# Substitutions in a minibinder against a DUF1330 domain-containing protein

The binder covered a largely helical surface on its target, a DUF1330 domain-containing protein from Pseudomonadota. This surface joined an N-terminal helix and its flanking loops to a helical region much later in the chain, and mixed hydrophobic side chains with polar and charged ones.

Target sequence: MEEKLEPSENQLAKLISLSIETPLAVLNLFEFNTMANYQSGDPEYATSASEISGQEAFNLYGDVAGKTIEDLGGRVVMQAPTEQILIGNEAANWHAAAIMYFPSRGAFLQMMSDANFQRASRHRKAALKNHYMIHLNGEAFKN

Starting binder, 65 residues: SNNLTGTENEILQAAIKATQLKVMVYKIFIFRYEAKGKGYEDKVKAYKELLAIAQKLLAKLEAMQ

The two are predicted to dock like this:
């Protein structure tokens, strides 16, 4: 089974082959589920707590992720809902975009290994039908 | 007291950073494969053993600073 909402082992290996001390930014494209899709291992599964929209589940994740990003010296550079695909394949269903900045690739990996962030990731996985995370050089975002 | 030369300290810091990376990556995979559950028990066990080794090494390296 391929990873849909997590980096593959090869994608992580490529990330750590680069200098962990240089800044990292990520461009995110999100497609939300209409309703949250919690998995059988999640506390919310088959309970009234799972009866929320994908957007609402994503907000639960975002509260934890936002704090974690700030604690690591990063920031949310921007986030916004989409209005349209102005150029490109209009069959794509991207509902939102966001850019996050981390002062280093190591800080990003520290977030991914953080226990609170890992537990909150169940909300992100329940929220998302599709997700692109595009690794950008963070030097332009150091402000 | 620790009297490492400049070069020795550079090598030590590189080893610490490399070991910290291993710790972070092993934690990521442990969480992932525990979440997948059945069929991944051997992977979880292997990464937990690697994590324990990396954490012991990291503690030793940090004590040399």
């Amino acid at each position: 089974m391929e990873e849909k909402l997590e980096p593959s082992e090869n994608q992580l290996a490529k990330l750590i082959s680069l200098s962990i001390e240089t800044p990292l930014a990520v461009l995110n494209l999100f497609e939300f589920n209409t309703m949250a899709n919690y998995q059988s291992g999640d506390p919310e599964y088959a309970t009234s707590a799972s009866e929320i929209s994908g957007q609402e589940a994503f907000n639960l994740y975002g509260d934890v992720a936002g704090k974690t990003i700030e604690d690591l010296g990063g920031r949310v550079v921007m986030q916004a809902p989409t209005e349209q695909i102005l150029i490109g394949n209009e069959a794509a269903n991207w509902h939102a975009a966001a850019i996050m900045y981390f002062p280093s690739r190591g800080a990003f990996l520290q977030m991914m290994s953080d226990a609170n962030f890992q537990r909150a990731s169940r909300h992100r996985k329940a929220a998302l039908k599709n997700h692109y995370m595009i690794h950008l050089n963070g030097e332009a975002f150091k402000n | 007291s620790n009297n490492l030369t400049g070069t020795e300290n550079e090598i030590l810091q590189a080893a610490i950073k490399a070991t910290q990376l291993k710790v972070m990556v092993y934690k990521i995979f442990i969480f992932r494969y525990e979440a997948k559950g059945k069929g991944y028990e051997d992977k979880v066990k292997a990464y937990k053993e690697l994590l324990a080794i990396a954490q012991k090494l990291l503690a030793k390296l940090e004590a040399m600073q």

All structures and binding effects here are model predictions, and experiments might show otherwise. Each variant was built from the best design so far, the incumbent, and compared with it.

## I to K at position 11 and V to I at position 25

In the binder's first helix, I11 had no lasting target contact, while V25 rested against target I16. What the pair produced was tighter predicted binding, and this variant became the incumbent.

K11 stayed clear of the target and I25 kept the I16 contact. Isoleucine's extra carbon may have suited that hydrophobic neighbor, but neither substitution was tested alone.

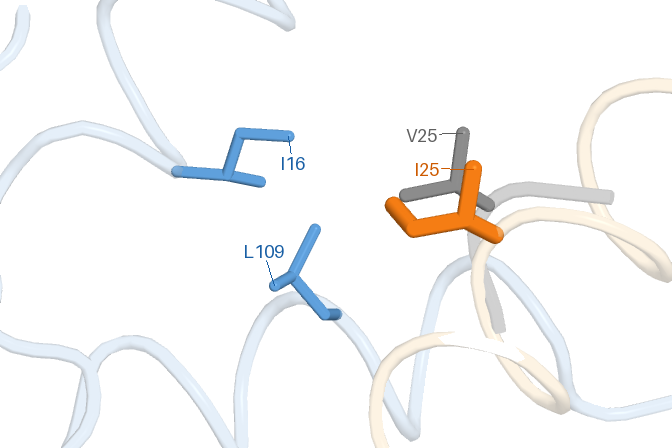
V to I at binder position 25 beside target I16 and L109, with the old side chain gray, the new one orange and target residues blue. Each close-up shows one of several predicted models, with close polar atoms joined by dashes; only those that persist from model to model count as bonds in the text.

## F to Q at position 31

Binder F31, in the first helix, lay against target Q118. Predicted binding deteriorated sharply after the substitution.

Q31 still reached Q118, so simply keeping the contact was insufficient. The flexible amide may have been a poor replacement for a broad, rigid ring.

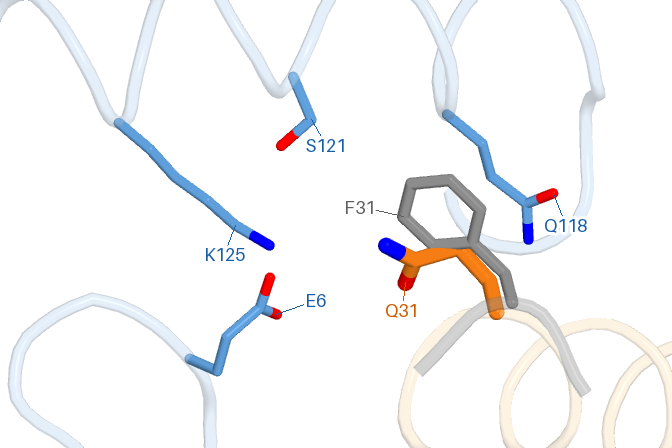
F to Q at position 31, with target E6, Q118, S121 and K125.

## I to L at position 25 and F to A at position 31

Binder I25 touched target I16, and F31 touched target Q118. Together the substitutions gave a much worse predicted binder.

The pose shifted. L25 met target L12 and I16, A31 met S113 and Q118, and binder L21 gained I16. However, binder M24 lost Q110 and S113, and K27 lost its packing against S113, which may have outweighed the gains.

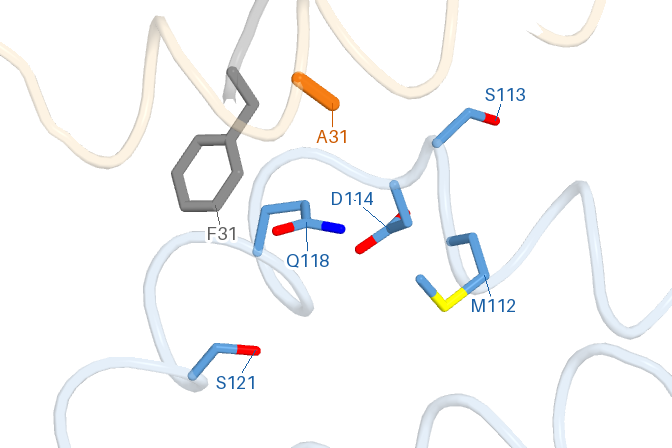
F to A at position 31, with target M112, S113, D114, Q118 and S121.

## K to E at position 17

K17, in the binder's first helix, formed a salt bridge with target E21. With glutamate there, the binder was predicted to bind less avidly.

E17 put a negative charge beside E21. Attraction probably became repulsion, and a new contact between binder L21 and target I16 did not compensate.

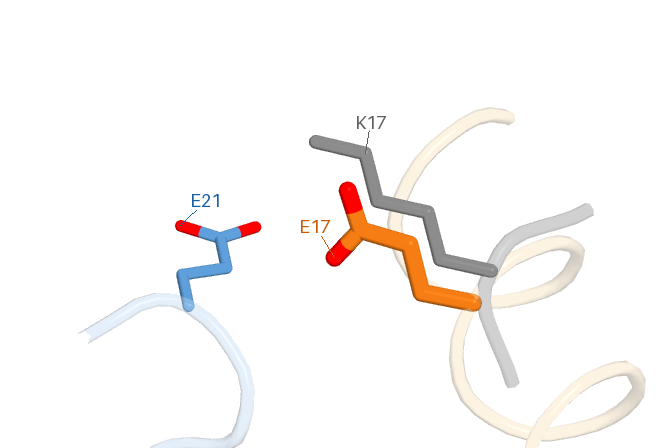
K to E at position 17, with target E21.

## M to I at position 24, I to V at position 28 and F to G at position 31

Along the first helix, M24 covered target L109, Q110 and S113, I28 covered M112 and S113, and F31 met Q118. The combination was likely a major setback for predicted binding.

I24 lost S113, V28 kept its partners, and G31 only grazed Q118. Reduced packing and glycine's tendency to destabilize helices could both have contributed.

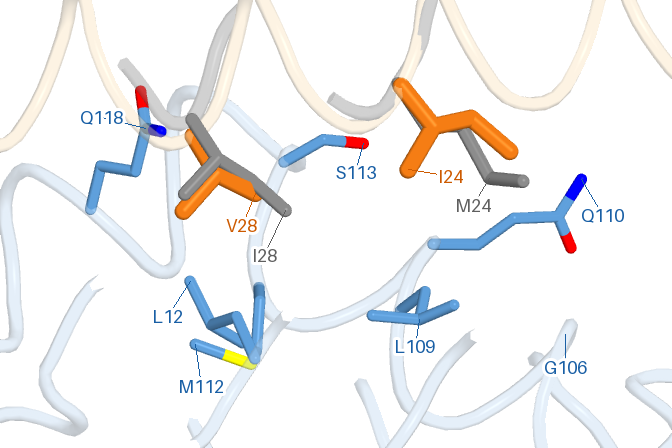
I to V at position 28 and M to I at position 24, with target residues including L109, Q110, M112 and S113.

## L to M at position 21 and M to L at position 24

Binder L21 only brushed target L109, whereas M24 lay across L109, Q110 and S113. What this exchange produced was far weaker predicted binding.

M21 reached target I20 and L109, L24 kept the same partners, and binder Y47 gained a hydrogen bond to target E9. Yet binder K27 lost both its packing against S113 and its backbone hydrogen bond with Q118, suggesting a costly disturbance further along the helix.

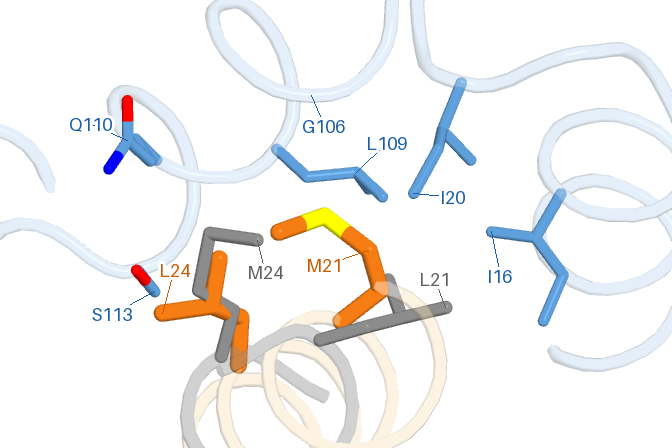
M to L at position 24 and L to M at position 21, with target residues including I20, L109, Q110 and S113.

## L to E at position 50

L50, in the binder's second helix, made no persistent target contact. Predicted binding remained comparable after the substitution, and the incumbent stayed.

E50 also lay outside the interface, which probably explains why the added charge mattered little.

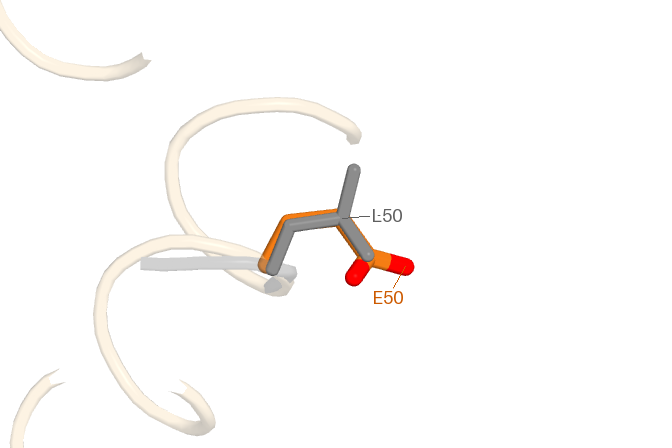
L to E at position 50, with no target residue near enough to draw.

## F to V at position 31

This substitution again replaced the binder's ring against target Q118. The result was a much worse predicted binder.

The variant could not be placed reliably on the target. Valine's short, branched side chain may have fitted poorly, and it is unfavorable in helices.

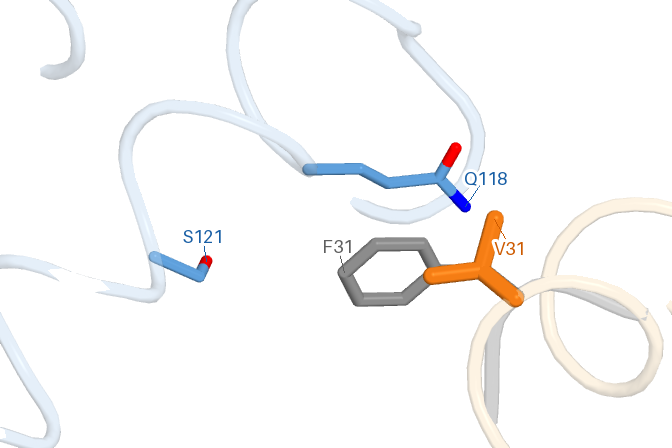
F to V at position 31, with target Q118 and S121.

## T to V at position 19 and F to L at position 29

In the first helix, T19 had no steady partner, while F29 lay against target E9 and L12. With both replaced, the binder was expected to bind about as before, and the incumbent was retained.

V19 remained out of contact, and L29 only skimmed L12. The ring at position 29 therefore appeared dispensable.

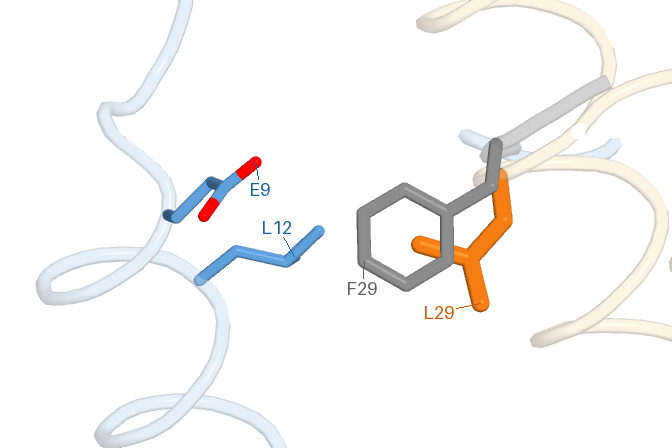
F to L at position 29, with target E9 and L12.

## F to L at position 29, F to N at position 31 and A to D at position 35

Binder F29 touched target E9 and L12, F31 touched Q118, and A35, further along the same helix, had no regular contact. The combination was likely an improvement in predicted binding, and it became the incumbent.

L29 grazed L12, N31 kept the Q118 contact, and D35 formed a salt bridge with target K125 despite lying near the like-charged E6. The bridge may have offset the loss of F31, or asparagine may have fitted where earlier replacements had not. No variant separated these possibilities.

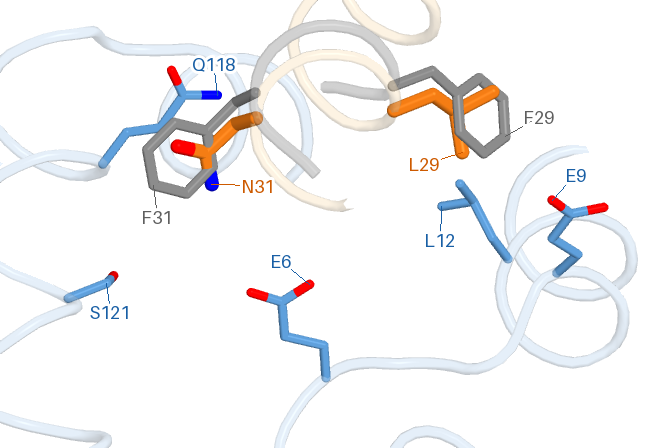
F to N at position 31 and F to L at position 29, with target E6, E9, L12, Q118 and S121.

## Y to K at position 33

Y33, in the binder's first helix, hydrogen-bonded to target E9. What lysine produced was weaker predicted binding.

The decline came although K33 formed a salt bridge with E9 and binder L21 gained target I20. A rigid tyrosine may have held its polar group in place more cheaply than a flexible, strongly hydrated lysine.

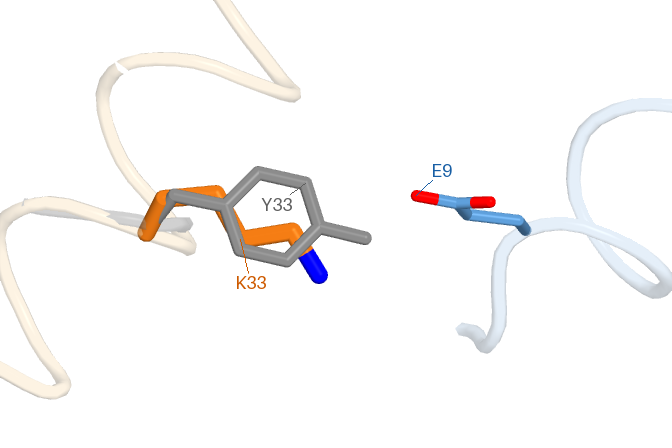
Y to K at position 33, with target E9.

## L to E at position 21, Y to F at position 33 and Y to R at position 47

Binder L21 lightly touched target I16, I20 and L109. Y33 hydrogen-bonded to target E9, which Y47 brushed from the second helix. Predicted binding deteriorated severely after these substitutions.

No dependable pose emerged. Placing a charge beside hydrophobic residues and removing the Y33 hydroxyl were both plausible costs, but could not be separated from the effect of R47.

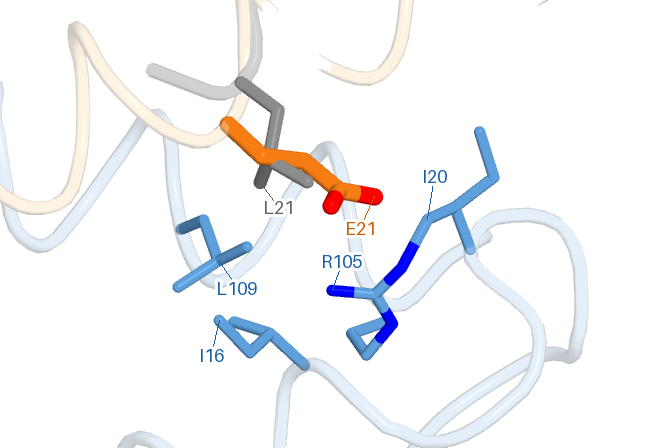
L to E at position 21, with target I16, I20, R105 and L109.

## I to W at position 28, L to N at position 29 and K to F at position 43

Binder I28 sat against target M112 and S113, L29 grazed L12, and K43, in the second helix, grazed E9. The substitutions gave a far worse predicted binder.

W28 spread across target P7, L12, L15, F108, L109 and M112 but left S113. N29 still brushed L12, and F43 had no stable contact. Elsewhere, binder L21 reached target I20 and R32 formed a salt bridge with E9. These richer contacts did not explain the decline, though tryptophan may have been too bulky.

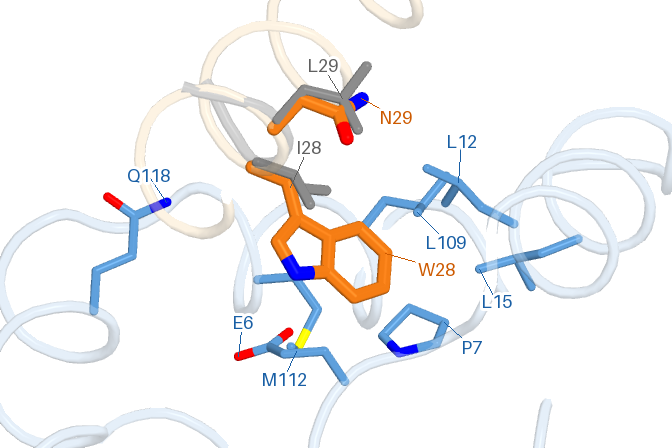
I to W at position 28 and L to N at position 29, with target residues including P7, L12, L15, L109 and M112.

## L to M at position 29

Binder L29 had only marginal contact with target L12. With methionine, the binder was predicted to bind much as before, so the incumbent stayed.

M29 lay against target E9 instead. This position seemed to accept several sizeable hydrophobic side chains.

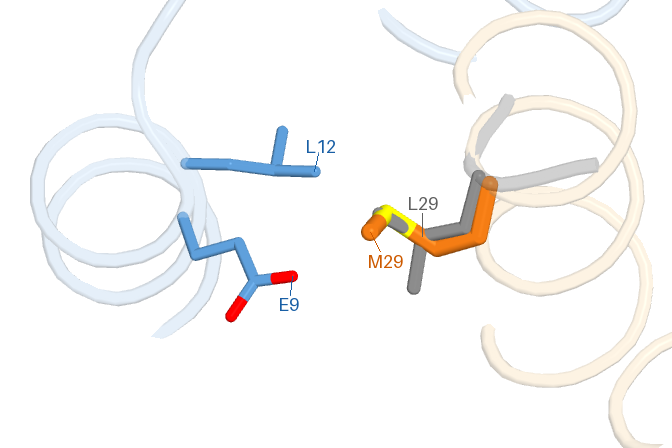
L to M at position 29, with target E9 and L12.

## K to E at position 27 and K to N at position 36

In the first helix, K27 leaned on target S113 and made a backbone hydrogen bond with Q118, while K36 formed a salt bridge with target E3. Replacing both was likely a large setback for predicted binding.

The variant's placement became uncertain. Asparagine could not preserve the salt bridge, and glutamate probably could not reproduce the K27 contacts, so either change might have been responsible.

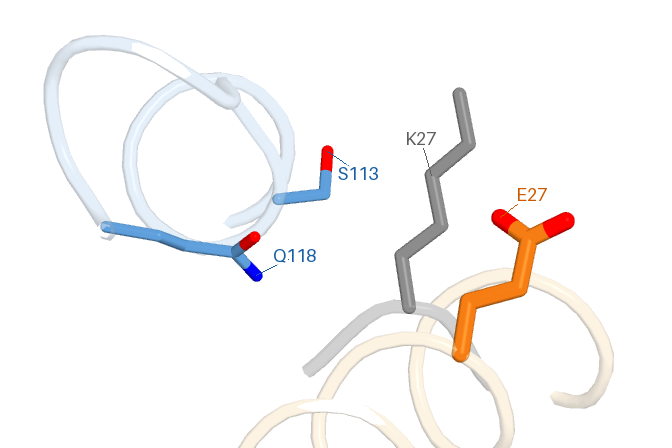
K to E at position 27, with target S113 and Q118.

## M to T at position 24 and I to Y at position 28

Binder M24 covered target L109, Q110 and S113, and I28, a helical turn away, covered M112 and S113. What the pair produced was much weaker predicted binding.

No trustworthy pose was found. Threonine may have been too short to cover its patch, or tyrosine too large for the neighboring one.

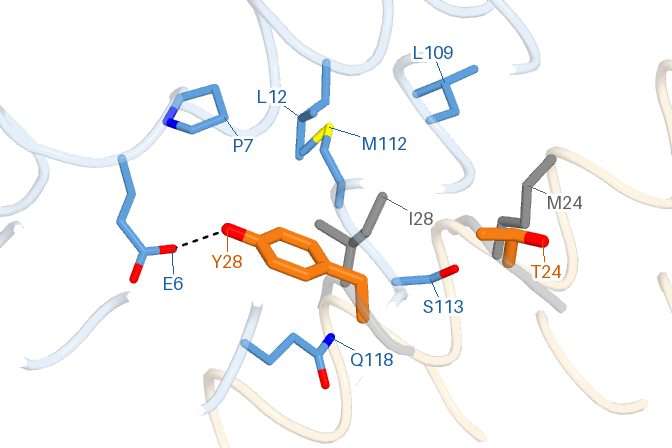
I to Y at position 28 and M to T at position 24, with target residues including L109, M112 and S113.

## I to H at position 25, L to K at position 29 and N to I at position 31

Binder I25 brushed target I16 and L109, L29 brushed L12, and N31 rested on Q118. Predicted binding deteriorated greatly after the substitutions.

The binder's position again could not be established. Polar groups facing hydrophobic residues, or a branched side chain at position 31, could have been at fault.

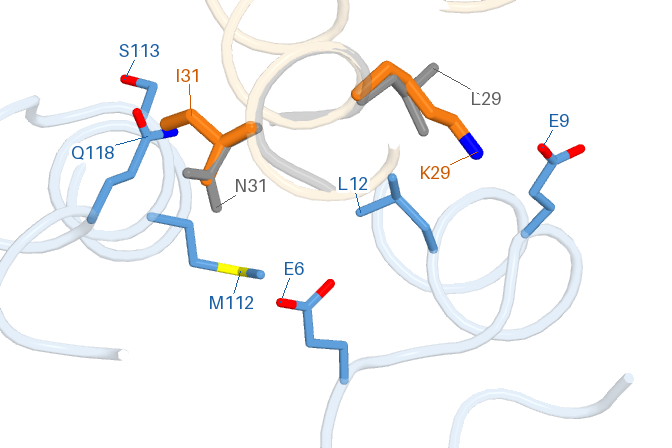
N to I at position 31 and L to K at position 29, laid onto the earlier design's pose, with target residues including E9, L12 and Q118.

## R to Q at position 32

R32, in the binder's first helix, lay against target E6 and S8 and hydrogen-bonded to the backbone of P7. Glutamine gave a better predicted binder, which became the incumbent.

Q32 lost S8 but kept the E6 contact and the hydrogen bond. Binder L21 gained target I20, Y33 settled against target E9, and K43 formed a salt bridge with E9. The shorter side chain may have let the helices sit more closely.

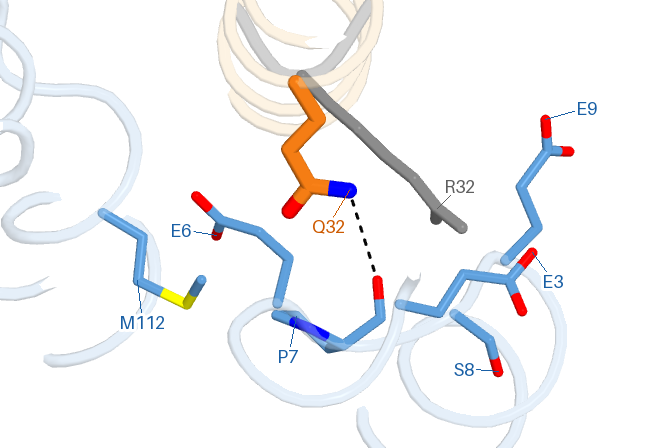
R to Q at position 32, with target residues including E6, P7, S8 and E9.

## The resulting design

This last variant was the best overall, with a confidently modelled interface and far better predicted binding than the start. It carried K11, I25, L29, N31, Q32 and D35.

Final binder: SNNLTGTENEKLQAAIKATQLKVMIYKILINQYEDKGKGYEDKVKAYKELLAIAQKLLAKLEAMQ

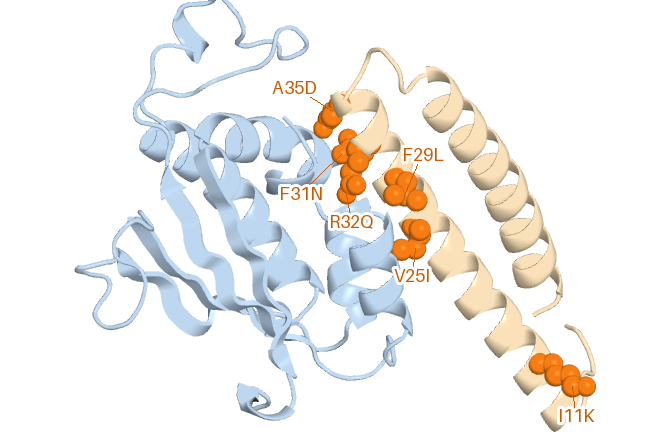
The final complex, with the target pale blue, the binder pale orange and side chains that differ from the start as orange spheres.

## What this target wants from a binder

The predictions favored a first helix with a hydrophobic center, where binder M24 and I28 covered target L109, Q110, M112 and S113, with K27 alongside at S113 and Q118. Every variant altering these positions fared much worse, although each carried several substitutions. Nearby, binder positions 21 and 25 were best left hydrophobic, and position 29 tolerated phenylalanine, leucine or methionine.

Around this center, the models preferred matched polar partners: lysine at binder position 17 for target E21, glutamine at 32 for the P7 backbone, and tyrosine at 33 for E9, supported by K43 and Y47 from the second helix. Against target Q118, position 31 favored phenylalanine, or asparagine when accompanied by L29 and by D35, which paired with target K125.

The predictions argued against a negative charge facing target E21, large aromatics at binder position 28, and glutamine or valine in place of F31. They also showed that an added contact, even a salt bridge, did not guarantee a better design.